# Nanobody variants against an Actinomycetes ABM domain-containing protein

Target, an ABM domain-containing protein from Actinomycetes: MTTNQNTNQNTDGAGSDEPVALYGFLTPKDGHREQLRELLASLVEPSRSHRGSLVYRLQEQEDGRFFLYELWASRAELALHHGTAVLKDVLARLPEHLAGAPEAYEGRLVGE

Starting nanobody (VHH), numbered sequentially along the chain: QVQLQESGGGLVQPGSSLRLSCAASGFRFEFYTMHWVRQAPGKGPEWVSSINAKGKTTNYATSVKGRFSISRDNPSKTLYLQMNSLRPEDSAVYYCAAQDAWQFSPDLDNFAYRGQGTQVTVSS

The structures and binding effects described here are computed predictions, and experiments might show something different.

## Trial 1: T33I

With T33I in the starting design, which serves as the first template, the binder is predicted to hold the target more loosely. Thr33 in CDR1 has no steady contact with the target, yet the isoleucine variant cannot be placed on it reliably. The contacts do not explain the decline.

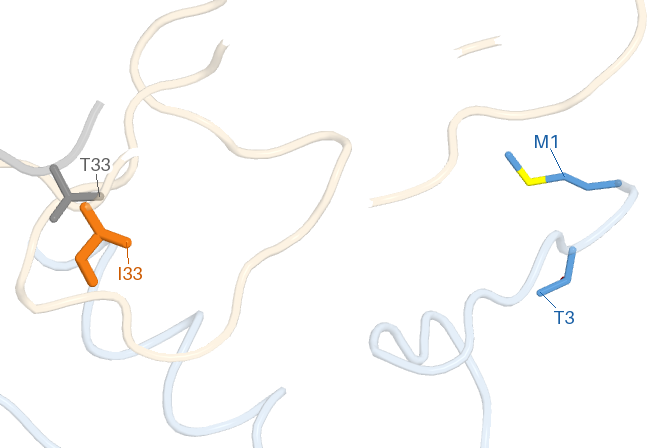
T33I near target Met1 and Thr3, with the old side chain in gray, the new one in orange and target residues in blue. Only one of the repeated predictions is pictured each time, with dashes for its possible hydrogen bonds; the text goes by what most predictions agree on, which may be fewer bonds.

## Trial 2: P106Q

The binder receives P106Q, and predicted binding stays about the same. Pro106 in CDR3 rests against target Gln5, whereas glutamine meets target Thr2 and Asn8. The pose shifts, and binder Asn110 loses its hydrogen bond to the backbone of target Ala79. Trading one set of N-terminal contacts for another seems to gain nothing, so the template keeps proline.

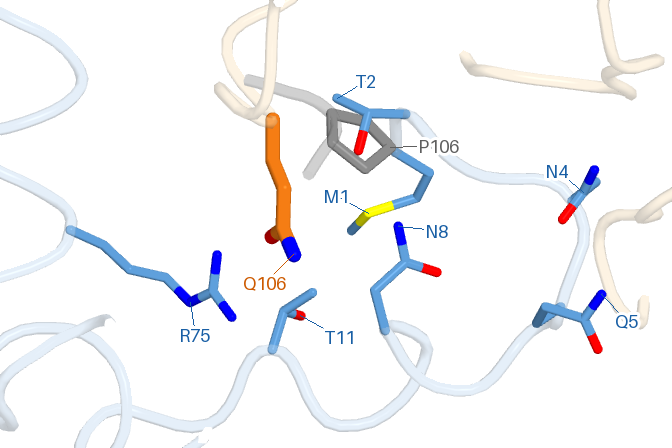
P106Q with target residues including Thr2, Gln5 and Asn8.

## Trial 3: F31W

Modelling F31W suggests poorer binding to the target. Phe31 in CDR1 lies against target Pro95 and the following loop residues Leu98, Ala99 and Gly100. With tryptophan, no dependable binding pose emerges. The larger ring system may not fit a surface formed by small side chains and backbone.

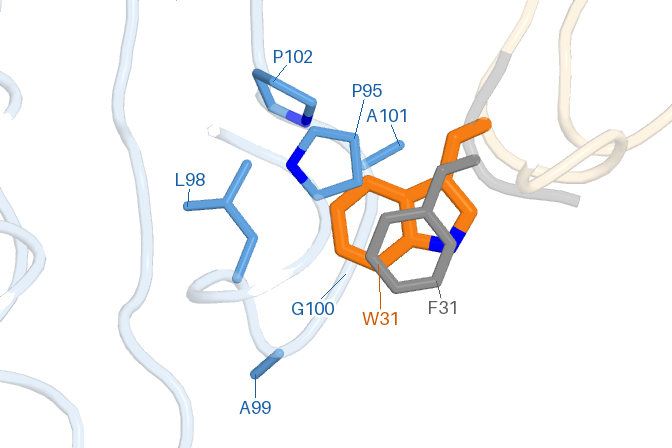
F31W beside target Pro95 and the loop from Leu98 to Pro102.

## Trial 4: F31Q

Once F31Q is introduced, the binder is expected to bind more weakly. Its position on the target becomes uncertain, so no new contacts can be assigned. A flexible, polar amide is probably a poor substitute for the flat, nonpolar ring that covers target Pro95 and Leu98.

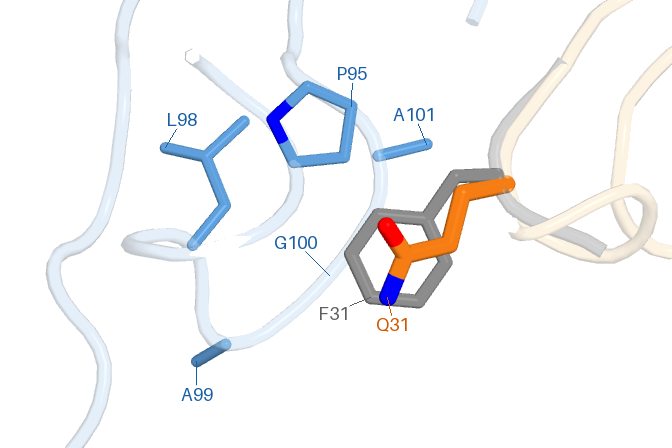
F31Q laid onto the template's pose, with target Pro95 and Leu98 to Ala101.

## Trial 5: S105K

The mutation is S105K, and the computed outcome is essentially no change. Ser105 in CDR3 hydrogen-bonds to target Arg75 and Glu106. In a shifted pose, lysine instead lies along that arginine, bringing like charges close together. The added packing may offset the repulsion, or the position may simply matter little. Serine stays.

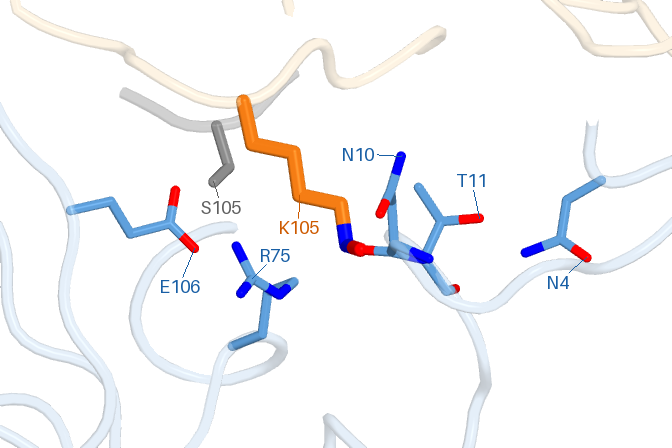
S105K with target residues including Arg75 and Glu106.

## Trial 6: S105G

The prediction for S105G points to roughly unchanged binding. Glycine has no hydroxyl and only grazes target Arg75 and Glu106. As the pose moves, binder Trp102 loses contact with target Tyr23, and binder Asn110 loses its bond to the backbone of target Ala79. The serine's hydrogen bonds appear dispensable, though removing them brings no gain.

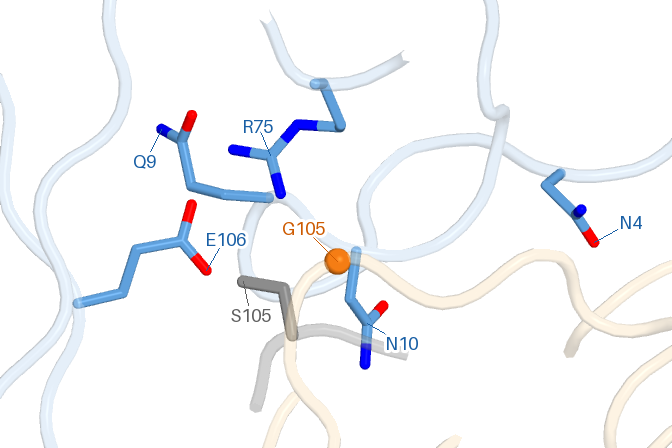
S105G with target Asn4, Gln9, Asn10, Arg75 and Glu106.

## Trial 7: A101S

With A101S in place, the modelled binder grips the target less well. Ala101 in CDR3 lightly touches target Pro95 and Pro102, and the serine variant has no well-defined pose. A likely reason is that a hydroxyl between nonpolar proline rings gives up water without finding a hydrogen-bond partner.

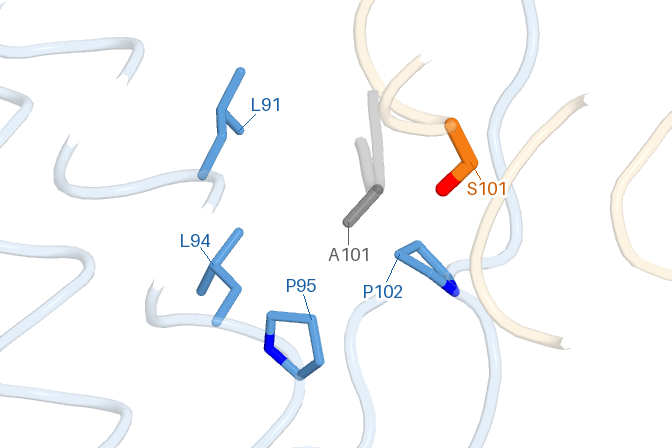
A101S among target Leu91, Leu94, Pro95 and Pro102.

## Trial 8: Y32W

Y32W is made in the binder, and the predicted result is a decline. Tyr32 in CDR1 sits against target Pro95, a common pairing of an aromatic face with a proline ring. The tryptophan variant cannot be positioned with confidence, which suggests that ring size or shape matters here as well as aromatic character.

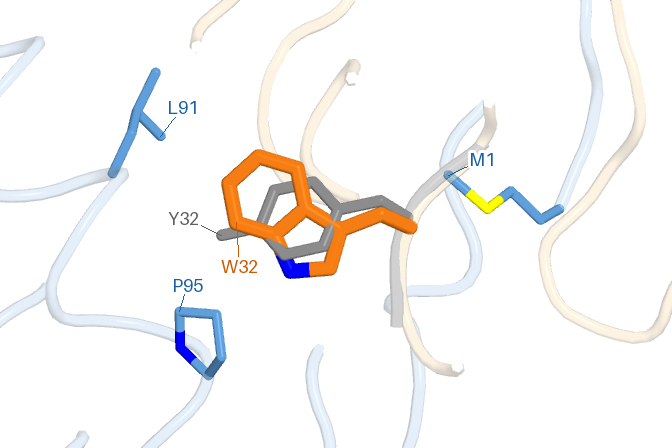
Y32W laid onto the template's pose, with target Met1, Leu91 and Pro95.

## Trial 9: S105Q

Modelling S105Q suggests binding much like the template's. Glutamine can form hydrogen bonds, but it only brushes the serine's partners, target Arg75 and Glu106. The bond from binder Asn110 to the backbone of target Ala79 also disappears. Position 105 again looks tolerant, and the template is unchanged.

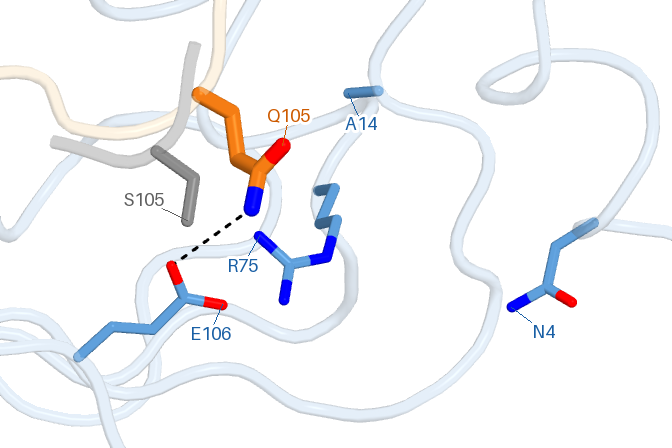
S105Q with target Asn4, Ala14, Arg75 and Glu106.

## Trial 10: F31E

Carrying F31E, the binder is predicted to bind more loosely. The phenylalanine's fit against target Pro95 and the adjoining loop gives way to an uncertain pose. Burying a carboxylate on this mostly nonpolar patch is probably costly, since none of the residues that the ring touches offers a positive charge.

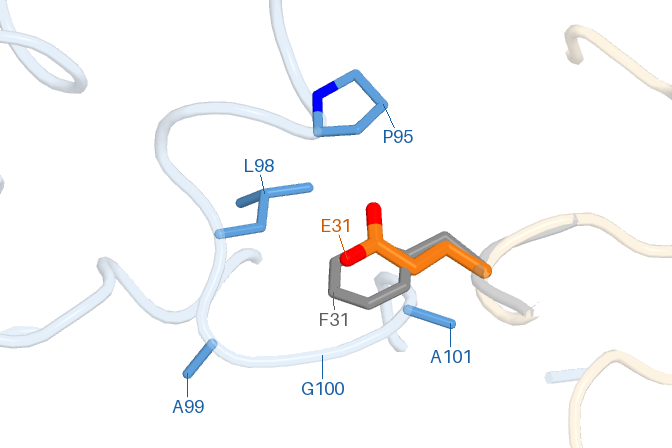
F31E laid onto the template's pose, with target Pro95 and Leu98 to Ala101.

## Trial 11: R28K

The binder receives R28K, and the computed outcome is an improvement. Arg28 in CDR1 touches target Pro95 and hydrogen-bonds to its backbone, but sits near the like charge of target Lys29. Lysine keeps the proline contact and the charged neighbor while losing the hydrogen bond, so these contacts do not account for the gain. The accompanying shift in pose may contribute. This variant becomes the template.

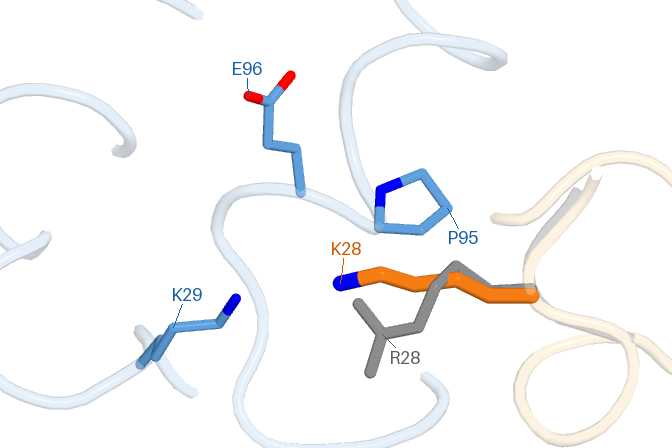
R28K with target Lys29, Pro95 and Glu96.

## Trial 12: S105G

Modelling S105G on the Lys28 template suggests about the same binding. The hydrogen bonds to target Arg75 and Glu106 vanish, the pose moves, and glycine makes no lasting contact. This supports the idea that the serine side chain contributes little, perhaps because water can satisfy the same partners. The mutation is not kept.

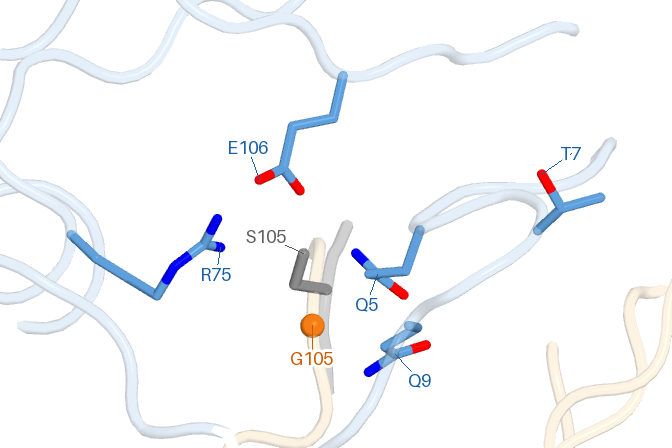
S105G with target Gln5, Thr7, Gln9, Arg75 and Glu106.

## Trial 13: F31H

Once F31H is introduced, the binder is expected to bind far more weakly. No reliable pose replaces the one in which Phe31 covers target Pro95, Leu98, Ala99 and Gly100. Histidine is flat and aromatic, but smaller and more polar. Taken with tryptophan, glutamine and glutamate, it suggests that this patch needs both the size and the hydrophobicity of phenylalanine.

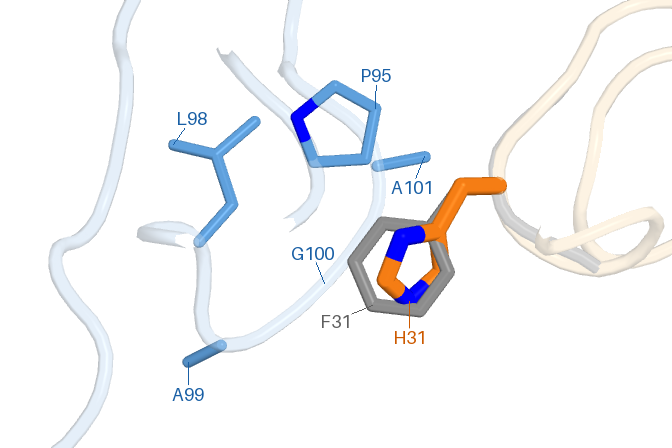
F31H laid onto the template's pose, with target Pro95 and Leu98 to Ala101.

## Trial 14: Y113W

The mutation is Y113W, and predicted binding hardly changes. Tyr113, at the end of CDR3, only skims target Ala92, and tryptophan finds no steady partner. The position seems too peripheral for a larger ring to add useful packing, and tyrosine stays.

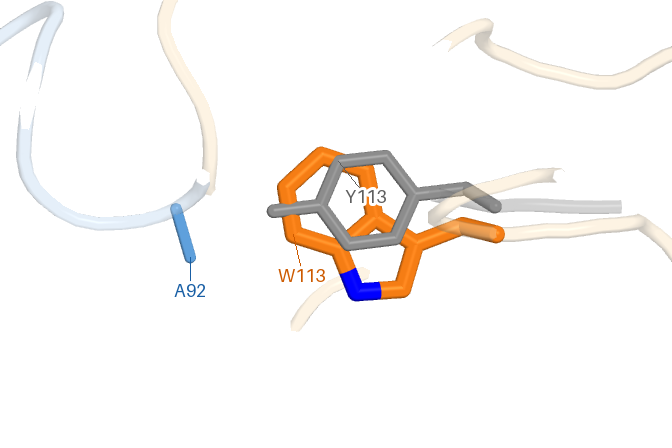
Y113W near target Ala92.

## Trial 15: A101V

The prediction for A101V points to better binding. Where alanine scarcely reaches target Pro95 and Pro102, valine presses against both and also meets target Leu94. The pose adjusts, and the backbone of binder Phe111 gains a hydrogen bond to target Lys88. Valine's branched, nonpolar side chain probably fills a hydrophobic gap, which would also explain why polar serine fares poorly here. Val101 joins Lys28 in the template.

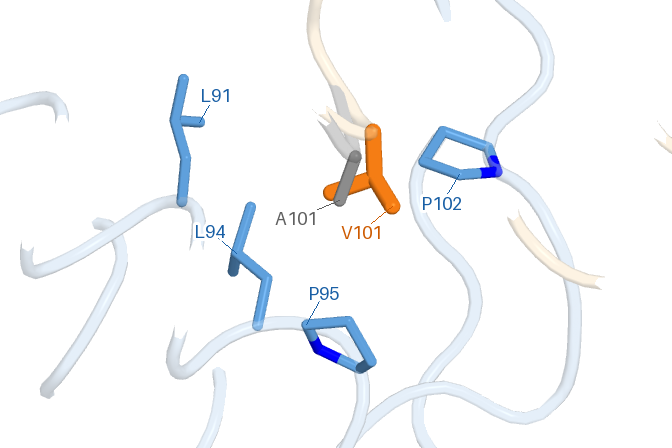
A101V among target Leu91, Leu94, Pro95 and Pro102.

## Trial 16: D100F

With D100F in place, the modelled binder holds the target more loosely. In the template, Asp100 in CDR3 forms a salt bridge with target Lys88 and touches target Leu91. Phenylalanine reaches target Leu91, Leu94, Pro95, Leu98 and Pro102, but gives up the salt bridge.

The pose also shifts: binder Val101 leaves target Leu94, and the backbones of binder Asn110 and Phe111 lose their hydrogen bonds to target Lys88. The broader nonpolar contact apparently cannot repay the loss of the polar network around that lysine.

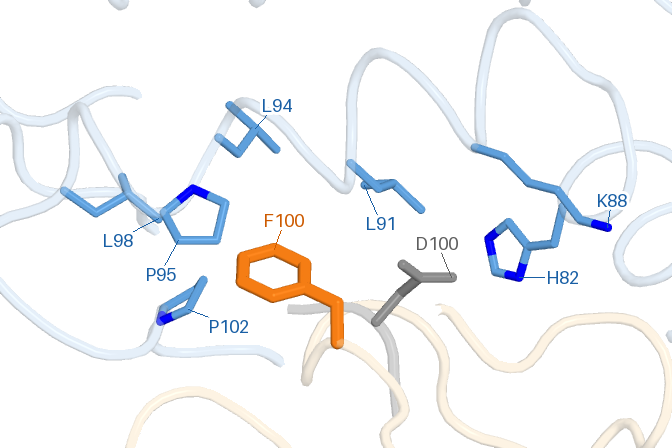
D100F with target residues including Lys88, Leu91, Leu94 and Pro95.

## Trial 17: Y32W

Y32W is made on the Lys28 and Val101 template, and the predicted result is a steep decline. Tryptophan still lies against target Pro95, but the binder shifts. Although its Phe31 gains contact with target Ala99, its Lys28 comes away from target Pro95, and target Lys88 loses both the salbridge from binder Asp100 and a backbone hydrogen bond from binder Asn110. The bulkier ring seems to keep its own contact at the expense of others.

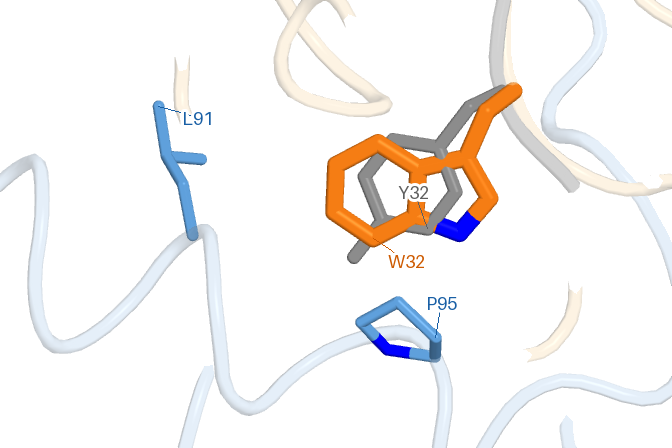
Y32W beside target Leu91 and Pro95.

## Trial 18: F104W

Modelling F104W suggests little change in binding. Phe104 in CDR3 nestles against target Leu22 and Leu78, whereas tryptophan lies along the target strand at Ala104, Tyr105 and Glu106. In the altered pose, binder Phe31 picks up target Ala99, and the backbone of binder Asn110 loses its bond to target Lys88. The exchange appears roughly even, and the template keeps phenylalanine.

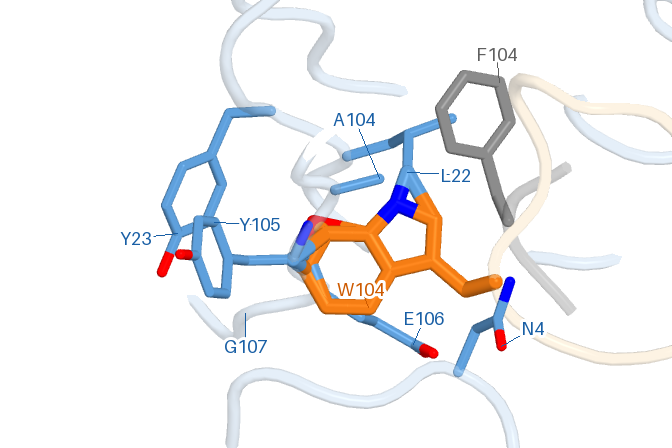
F104W with target residues including Leu22, Ala104, Tyr105 and Glu106.

## Trial 19: Q103G

Carrying Q103G, the binder is predicted to bind more tightly. Gln103 in CDR3 leans on target His82, while glycine makes only faint contact with that histidine and target Leu22. The new contacts appear elsewhere: binder Phe31 meets target Ala99, and binder Phe104 reaches target Ala21. Removing the side chain, or freeing the backbone, may let the aromatic residues settle closer. The mutation is carried forward.

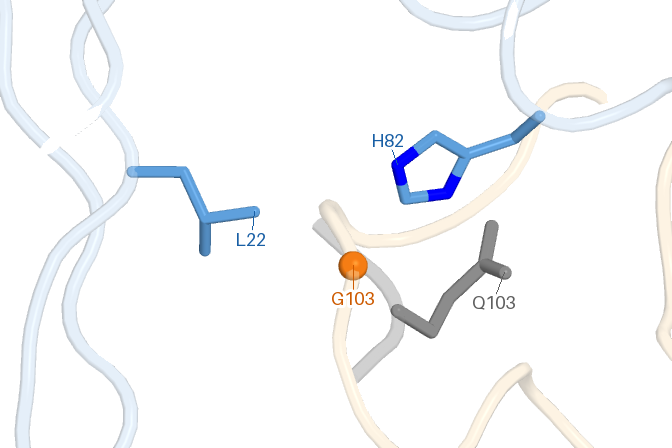
Q103G with target Leu22 and His82.

## R28K/A101V/Q103G

The best variant in the series combines R28K/A101V/Q103G. Its predicted binding is far better than that of the starting design, and its interface is modelled with moderate confidence.

Final sequence: QVQLQESGGGLVQPGSSLRLSCAASGFKFEFYTMHWVRQAPGKGPEWVSSINAKGKTTNYATSVKGRFSISRDNPSKTLYLQMNSLRPEDSAVYYCAAQDVWGFSPDLDNFAYRGQGTQVTVSS

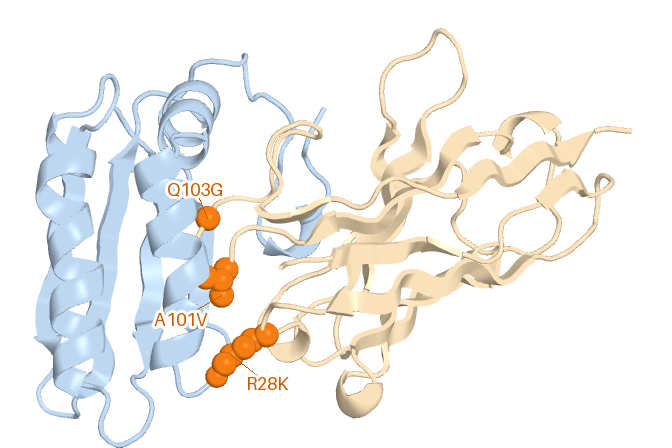
The whole final complex, with the target in pale blue, the binder in pale orange and the R28K/A101V/Q103G positions as orange spheres.

## What the predictions favor against this target

The predictions favor closely fitted, largely nonpolar side chains around target Pro95. Binder Phe31 covers that proline and the following loop, and it outperforms the larger, polar and charged replacements tried. Position 32 prefers tyrosine to tryptophan. At position 101, valine does better than alanine, and serine does worse.

In CDR3, Trp102 lies across the target's strands at Leu22, Tyr23, Gly24, Leu26, Leu68 and Ala104, and hydrogen-bonds to target Glu70. It looks like a central anchor, although no trial tests it. Beside it, the binder does better with glycine than glutamine at 103 and accepts either phenylalanine or tryptophan at 104. Target Lys88 appears to want polar partners, supplied by the acidic side chain of binder Asp100 and the nearby CDR3 backbone.

Elsewhere on the binder, lysine is favored over arginine at 28 and threonine over isoleucine at 33, for reasons the contacts leave open. Positions 105, 106 and 113 tolerate the mutations tried without benefiting. The changes to avoid are added polarity at 31 or 101, oversized rings at 31 or 32, and trading the salt bridge at 100 for hydrophobic bulk.